Student: The target is preprotein translocase subunit SecB from Caudoviricetes: MTDNPYTSCDGLLDATELVDVRFYEVHALRDGTDGEPQWSIRVLTNQADTELQLRFRLELSGGGATYIADAAAVYVLNEAVEVPSDVVKEFAERVGIFAVFPYLRAALGNLANQLGLKRPVLPLLRRGMVRLTPDPSE

The starting design is a 66-residue minibinder: YKKKRGWKISQVAVPAKTEEEALKKAAKIFKRYGISEEDVELLDKYKINGRYVYTFNVKGDQYLPQ

Predicted complex (target, then binder):
């Protein structure tokens, strides 16, 4: 018997509310780093009580500086139910990233302006930024 | 008494010219957190502005140290 809406990404979306975007780190260092931008994005998750956090840590260097923007979308569940890990992963990849990424972009833009540097060009947010689920066709 | 769980890492995305280069970059990140390469798998590859981006999935429940 199905026990709640928390067994699927679509169900989770319907049973949660985005209540905050919470920054964990904002950093910029004018270090003279140059060349083609190097970056990474880490996707992290945390569940506690009725709170689900989907955290995205962007580290980028290039254009004269090194930057970190690290923030989480904070969702509140209707009840304190542990969401299966695979559902949380899918939710972060399909929903959470789109809630957080504009904040990361804005943070980096503001940091670059404060350093007097040109705003770094970030990768476009596409389906391929996180897992794409085309039919495996097998 | 409340039981608290730490942060779980689920995915890493990096730009790279080849899958081998991407794996080296991602492996450095996972190694920092004690995640073995057997728990890491290539999830996707896509191209943006002439540059490939590789995404890697972390299998299972891998919690970062507090």

Where do they meet?

Tutor: The binder's first strand pairs with the target strand running from Ile41 to Thr45. Binder Trp7 lies against target Tyr24, Leu44, Thr45, Asn46, Gln53 and Arg55, while the binder's helix faces target Arg42. All structures here are computed, and effects on binding are judged from those models rather than measured.

Student: What happens with the binder mutations Pro15Asp, Ile29Glu and Val53Asn?

Tutor: They are predicted to weaken binding. Strand residue Asp15 adds backbone pairing with target Trp39, which Asn53 still touches, and helix residue Glu29 trades packing for a salt bridge with target Arg42. These polar gains may not repay the lost hydrophobic surface.

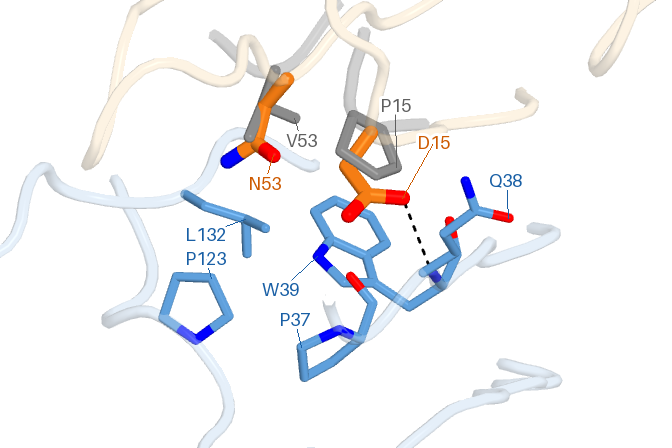
Pro15Asp and Val53Asn near target Gln38 and Trp39, with old side chains gray, new ones orange and target residues blue. Only one of the repeated predictions is pictured each time, with dashes for its possible hydrogen bonds; only those that persist from model to model count as bonds in the text.

Student: And Tyr33Gln, Leu43Trp and Leu64Gln?

Tutor: This candidate is predicted to be very damaging. Gln33 nearly loses target Arg42, loop residue Gln64 leaves target Leu44, and Trp43 reaches target Gly128 as well as Arg131. The binder also shifts, making blame hard to assign.

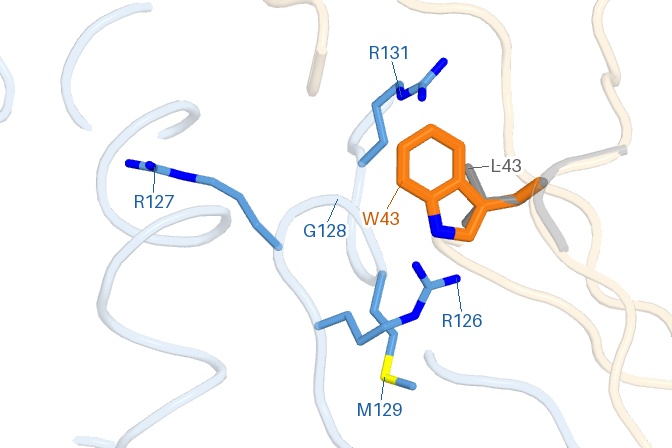
Leu43Trp near target Gly128 and Arg131, with the old binder overlaid on the new pose.

Student: What about Lys2Asn?

Tutor: It is predicted to be neutral. Neither side chain at this loop position keeps hold of the target.

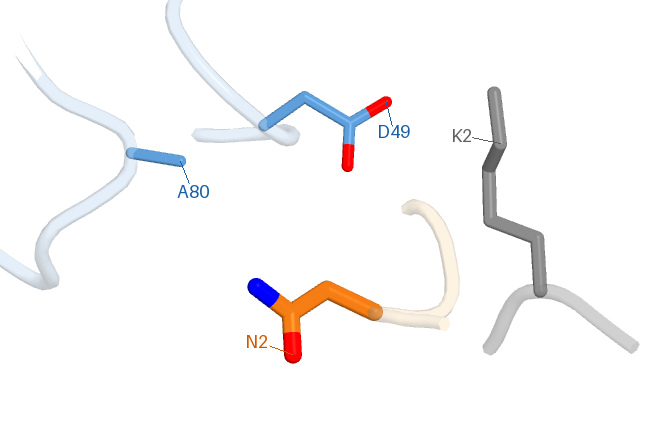
Lys2Asn near target Asp49 and Ala80, with the old binder overlaid on the new pose.

Student: Trp7His, Val58Ser and Gly60Trp?

Tutor: They are expected to reduce affinity sharply. The binder moves, and His7 meets target Lys89 instead of covering tryptophan's broad patch. Ser58 loses a backbone hydrogen bond to that lysine, and Trp60 finds no lasting partner.

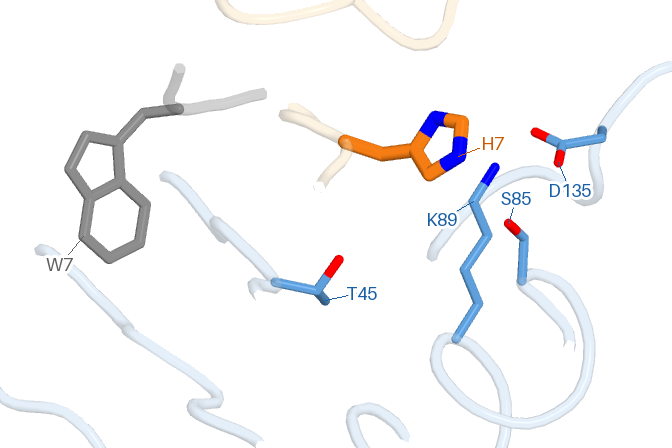
Trp7His near target Thr45 and Lys89, with the old binder overlaid on the new pose.

Student: How does Tyr33Phe fare?

Tutor: It is predicted to impair binding severely. The ring still rests against target Arg42, but the hydrogen bond to it disappears, suggesting that tyrosine's hydroxyl matters at this helix position.

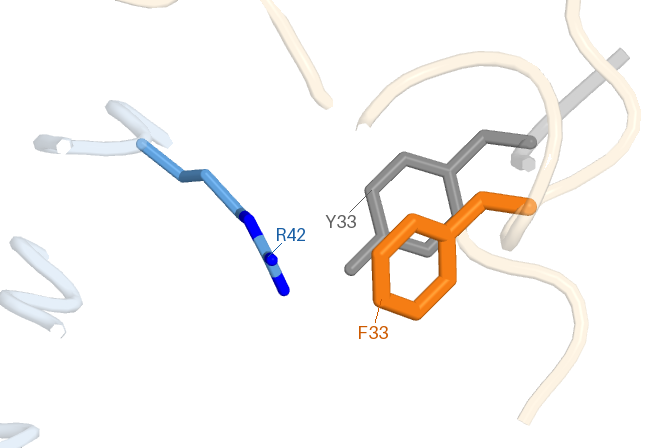
Tyr33Phe beside target Arg42.

Student: What of Trp7Tyr, Val12Ile and Leu43Glu?

Tutor: Together they are predicted to weaken binding greatly. Tyr7 keeps tryptophan's neighbours and hydrogen-bonds to target Tyr24 and Gln53, while Ile12 stays peripheral. Glu43 leaves target Arg131 for a salt bridge with target Lys89, near the like-charged Glu93. The smaller ring or that repulsion could be responsible.

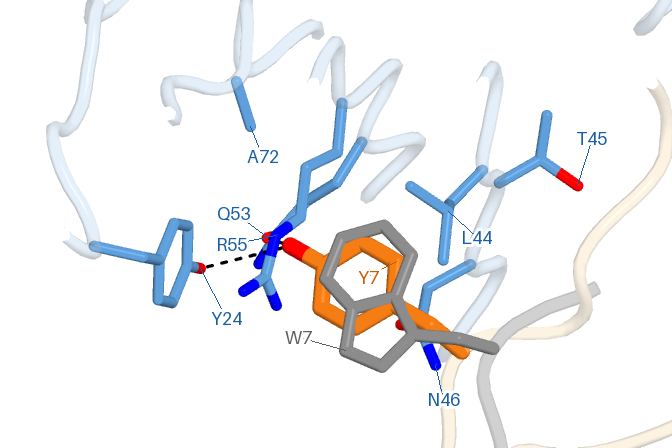
Trp7Tyr among target Tyr24, Leu44, Gln53 and Arg55.

Student: And Ser10Glu?

Tutor: It is predicted to strengthen binding, and this candidate becomes the current lead. Glu10 preserves the first strand's backbone pairing with target Val43, lies against target Val43, Thr45 and Lys89, and hydrogen-bonds to that threonine. Its longer reach apparently outweighs the hydrogen bonds lost elsewhere, to target Lys89 and Glu93.

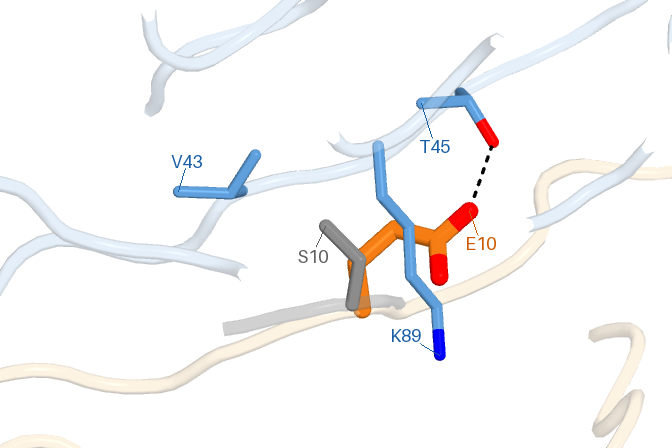
Ser10Glu beside target Val43, Thr45 and Lys89.

Student: What do Trp7Thr, Tyr33Gln and Asn57Ser do to that lead?

Tutor: They are predicted to be highly damaging. The binder cannot be placed reliably, so its new contacts are unknown. Removing the aromatic rings that met target Leu44 and Arg42 is a plausible cause.

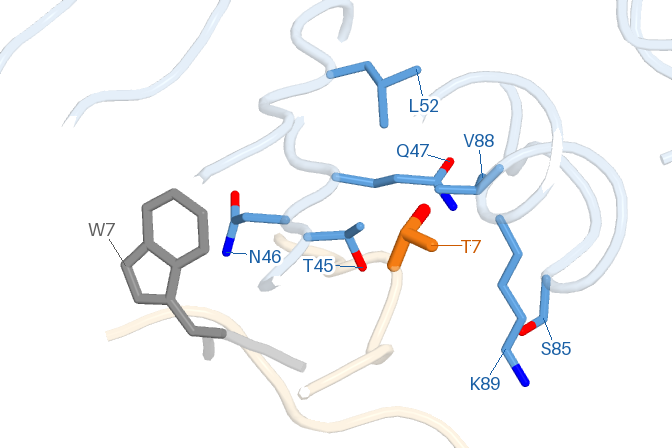
Trp7Thr overlaid on the earlier pose, near target Thr45 and Asn46.

Student: Ile48Phe, Arg51Trp and Val53Ile?

Tutor: These strand mutations are expected to reduce affinity. Phe48 keeps target Pro123 but loses Met129, and Ile53 still meets target Trp39. Trp51 gives up a salt bridge to target Glu36 and a hydrogen bond to Pro37. The added bulk may fit poorly.

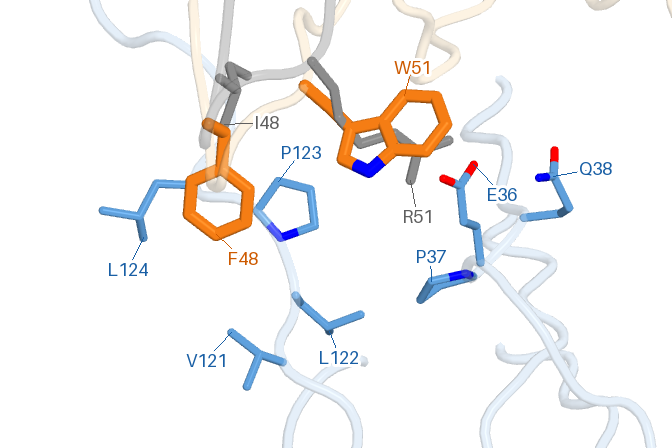
Ile48Phe and Arg51Trp near target Glu36, Pro37 and Pro123.

Student: How about Lys4Arg, Ile9Val and Ala13Ile?

Tutor: They are predicted to improve binding, and all join the current lead. Ile13 retains backbone pairing with target Ile41 and adds side-chain contact with it and target Trp39. Arg4 has no stable partner and Val9 only grazes target Leu44, so hydrophobic filling by Ile13 is the likeliest explanation, though it is not isolated.

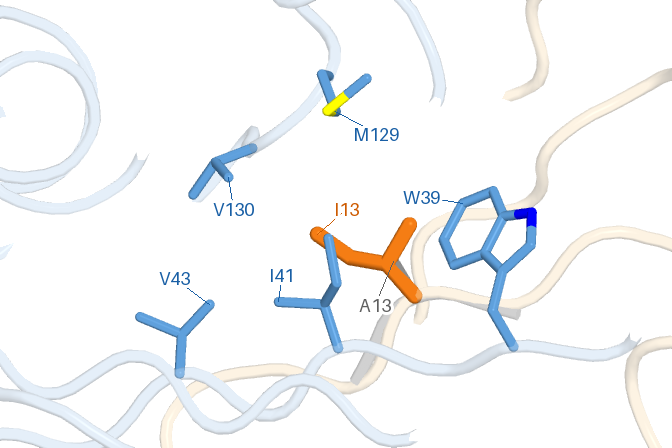
Ala13Ile near target Trp39, Ile41 and Val130.

Student: And Asn49Asp?

Tutor: It is predicted to be tolerated, without gain. This loop residue goes from brushing target Leu124 to forming a salt bridge with target Arg126, perhaps too exposed to water to help.

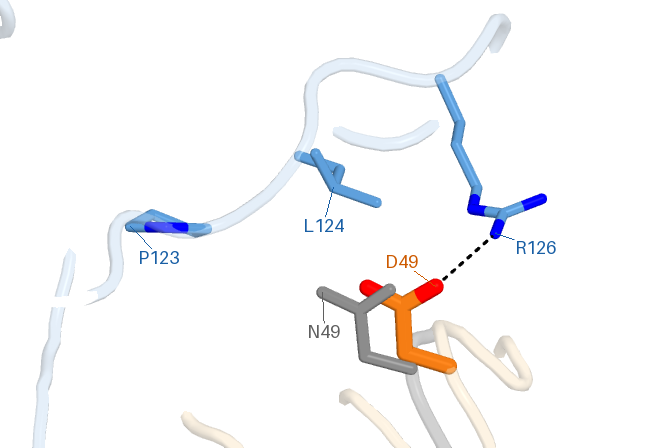
Asn49Asp near target Leu124 and Arg126.

Student: What does Thr55Ile do?

Tutor: Affinity is expected to stay about level. The third strand loses a faint contact with target Met129, while a salt bridge gained elsewhere may offset another that is lost.

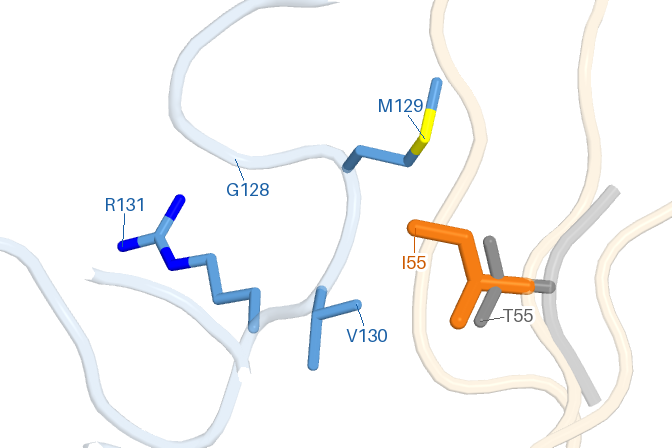
Thr55Ile near target Met129 and Arg131.

Student: Tyr1Phe, Gln11Ala and Arg51Val?

Tutor: This candidate is predicted to be advantageous and becomes the current lead. Phe1 skims target Asp49, Ala11 keeps glutamine's pairing and packing with target Val43, and Val51 lets go of target Glu36, so that salt bridge seems dispensable. Binder Tyr46 and Thr55 gain contacts with target Val130 and Arg131, respectively. A smaller residue 11 may let that target loop settle closer, but the mutations came together.

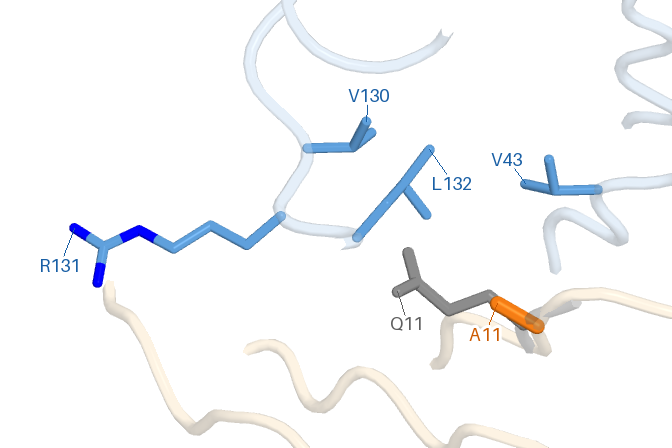
Gln11Ala near target Val43, Val130 and Arg131.

Student: What about Arg32Glu, Ile48Leu and Asn49Asp?

Tutor: They are predicted to leave binding much the same. Helix residue Glu32 turns a like-charge approach to target Arg42 into a salt bridge, Asp49 pairs with target Arg126, and Leu48 keeps target Pro123 and Leu124. Binder Tyr46 loses target Val130, possibly cancelling the gains.

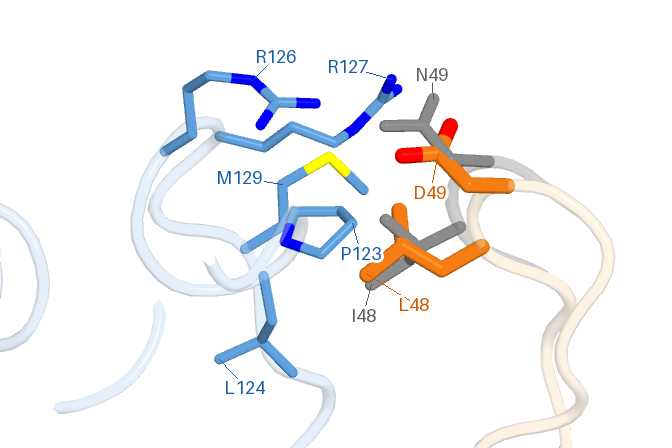
Ile48Leu and Asn49Asp near target Pro123, Leu124 and Arg126.

Student: And Phe1Glu, Trp7Asn and Pro15Phe?

Tutor: They are predicted to impair binding heavily. Of tryptophan's patch, Asn7 retains only target Leu44, and Glu1 has no lasting contact. Phe15 gains target Ile41 and Met129, apparently too little to compensate.

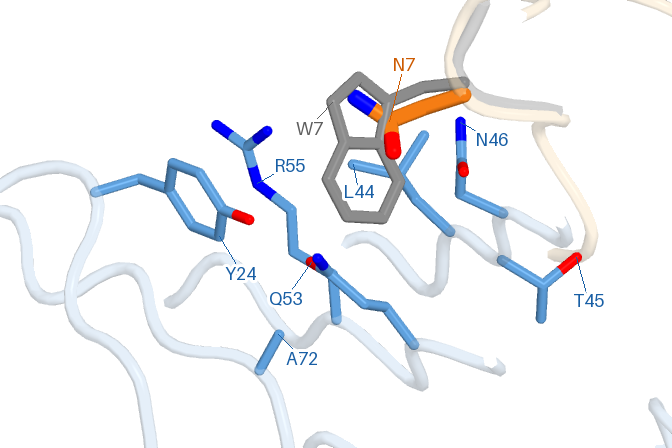
Trp7Asn among target Tyr24, Leu44, Gln53 and Arg55.

Student: Ile13Phe, Tyr33Trp and Leu64Met?

Tutor: This set is expected to reduce affinity greatly. Phe13 exchanges target Trp39 for Val43, while Trp33 and Met64 keep target Arg42 and Leu44, respectively. Hydrogen bonds to target Asn46 and Arg131 vanish elsewhere, so the larger rings may disturb the fit.

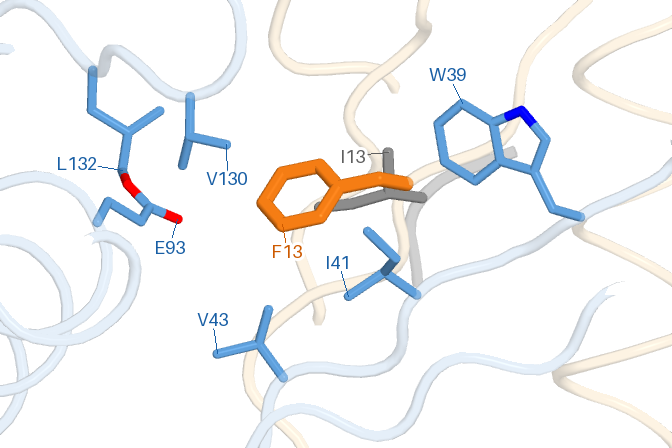
Ile13Phe near target Trp39, Ile41, Val43 and Val130.

Student: How does Lys2Arg fare?

Tutor: It is predicted to make little difference. Lysine only skirts target Asp49, and arginine keeps the charge without engaging the target.

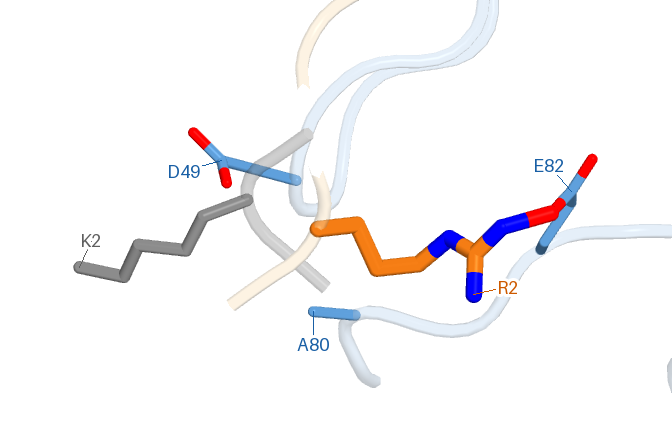
Lys2Arg near target Asp49 and Glu82.

Student: Trp7Leu, Lys8Met and Glu10Leu?

Tutor: They are predicted to be severely damaging. No trustworthy placement emerges to explain why, but the mutations remove the large ring and the polar side chains at positions that hydrogen-bonded to target Ser85 and Thr45.

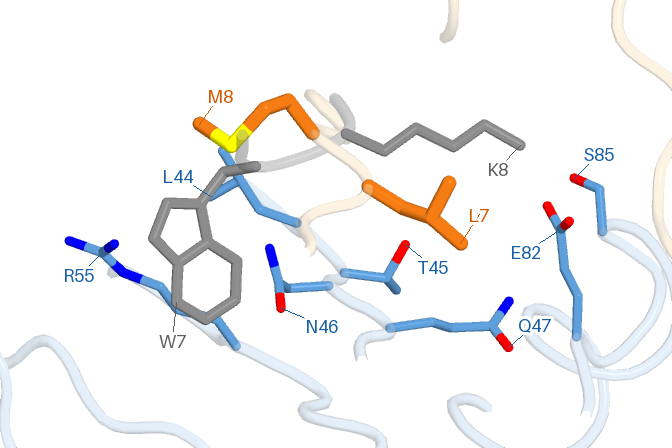
Trp7Leu and Lys8Met overlaid on the earlier pose, near target Leu44, Thr45 and Ser85.

Student: And Asn49Asp alone on the current lead?

Tutor: It is again predicted to be neutral. Asp49 stays against target Pro123 and adds a salt bridge, now with target Arg127, to no evident benefit.

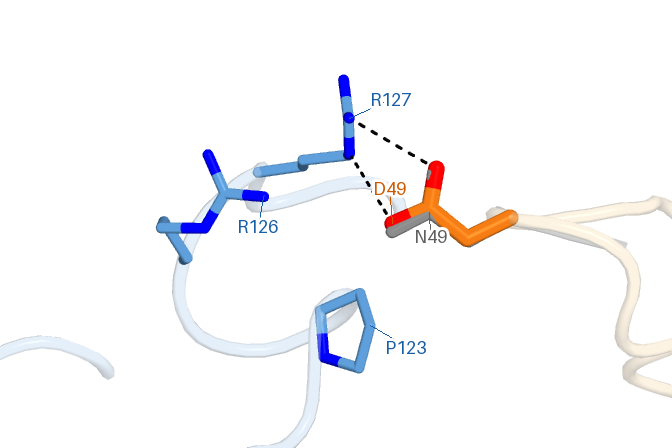
Asn49Asp near target Pro123, Arg126 and Arg127.

Student: Which design comes out best overall?

Tutor: The one carrying Tyr1Phe, Lys4Arg, Ile9Val, Ser10Glu, Gln11Ala, Ala13Ile and Arg51Val. Together these are expected to enhance affinity greatly over the start, and the interface is modelled with confidence.

Its sequence is: FKKRRGWKVEAVIVPAKTEEEALKKAAKIFKRYGISEEDVELLDKYKINGVYVYTFNVKGDQYLPQ

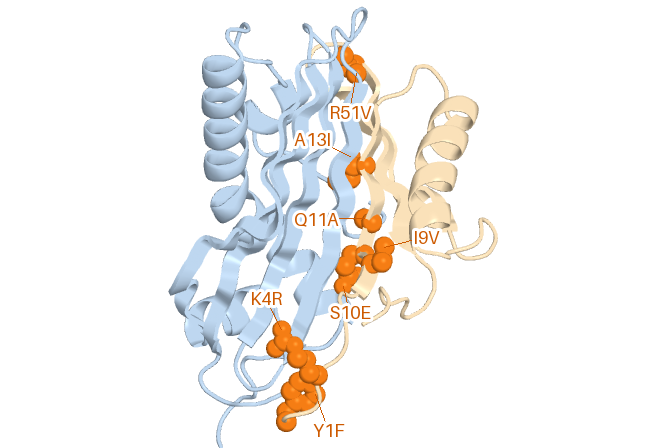
The final complex, with the target pale blue, the binder pale orange and side chains that differ from the start as orange spheres.

Student: So what does this target want from a binder?

Tutor: The predictions favor a strand paired along target Ile41 to Thr45, with glutamate at binder position 10 reaching target Thr45 and Lys89. Combined mutations also suggest a small residue at 11 and a branched hydrophobic one at 13, against target Trp39, Ile41 and Val130. Nearby, they favor binder Tyr33 against target Arg42, and binder Trp7 across the patch around target Leu44. Every candidate replacing either fares far worse, although Trp7 is never changed alone.

They argue against making binder positions 15, 29 and 53 polar together, or adding bulk at 48, 51 and 53 together. Extra salt bridges from positions 32 and 49, and changes at position 2, bring no predicted gain.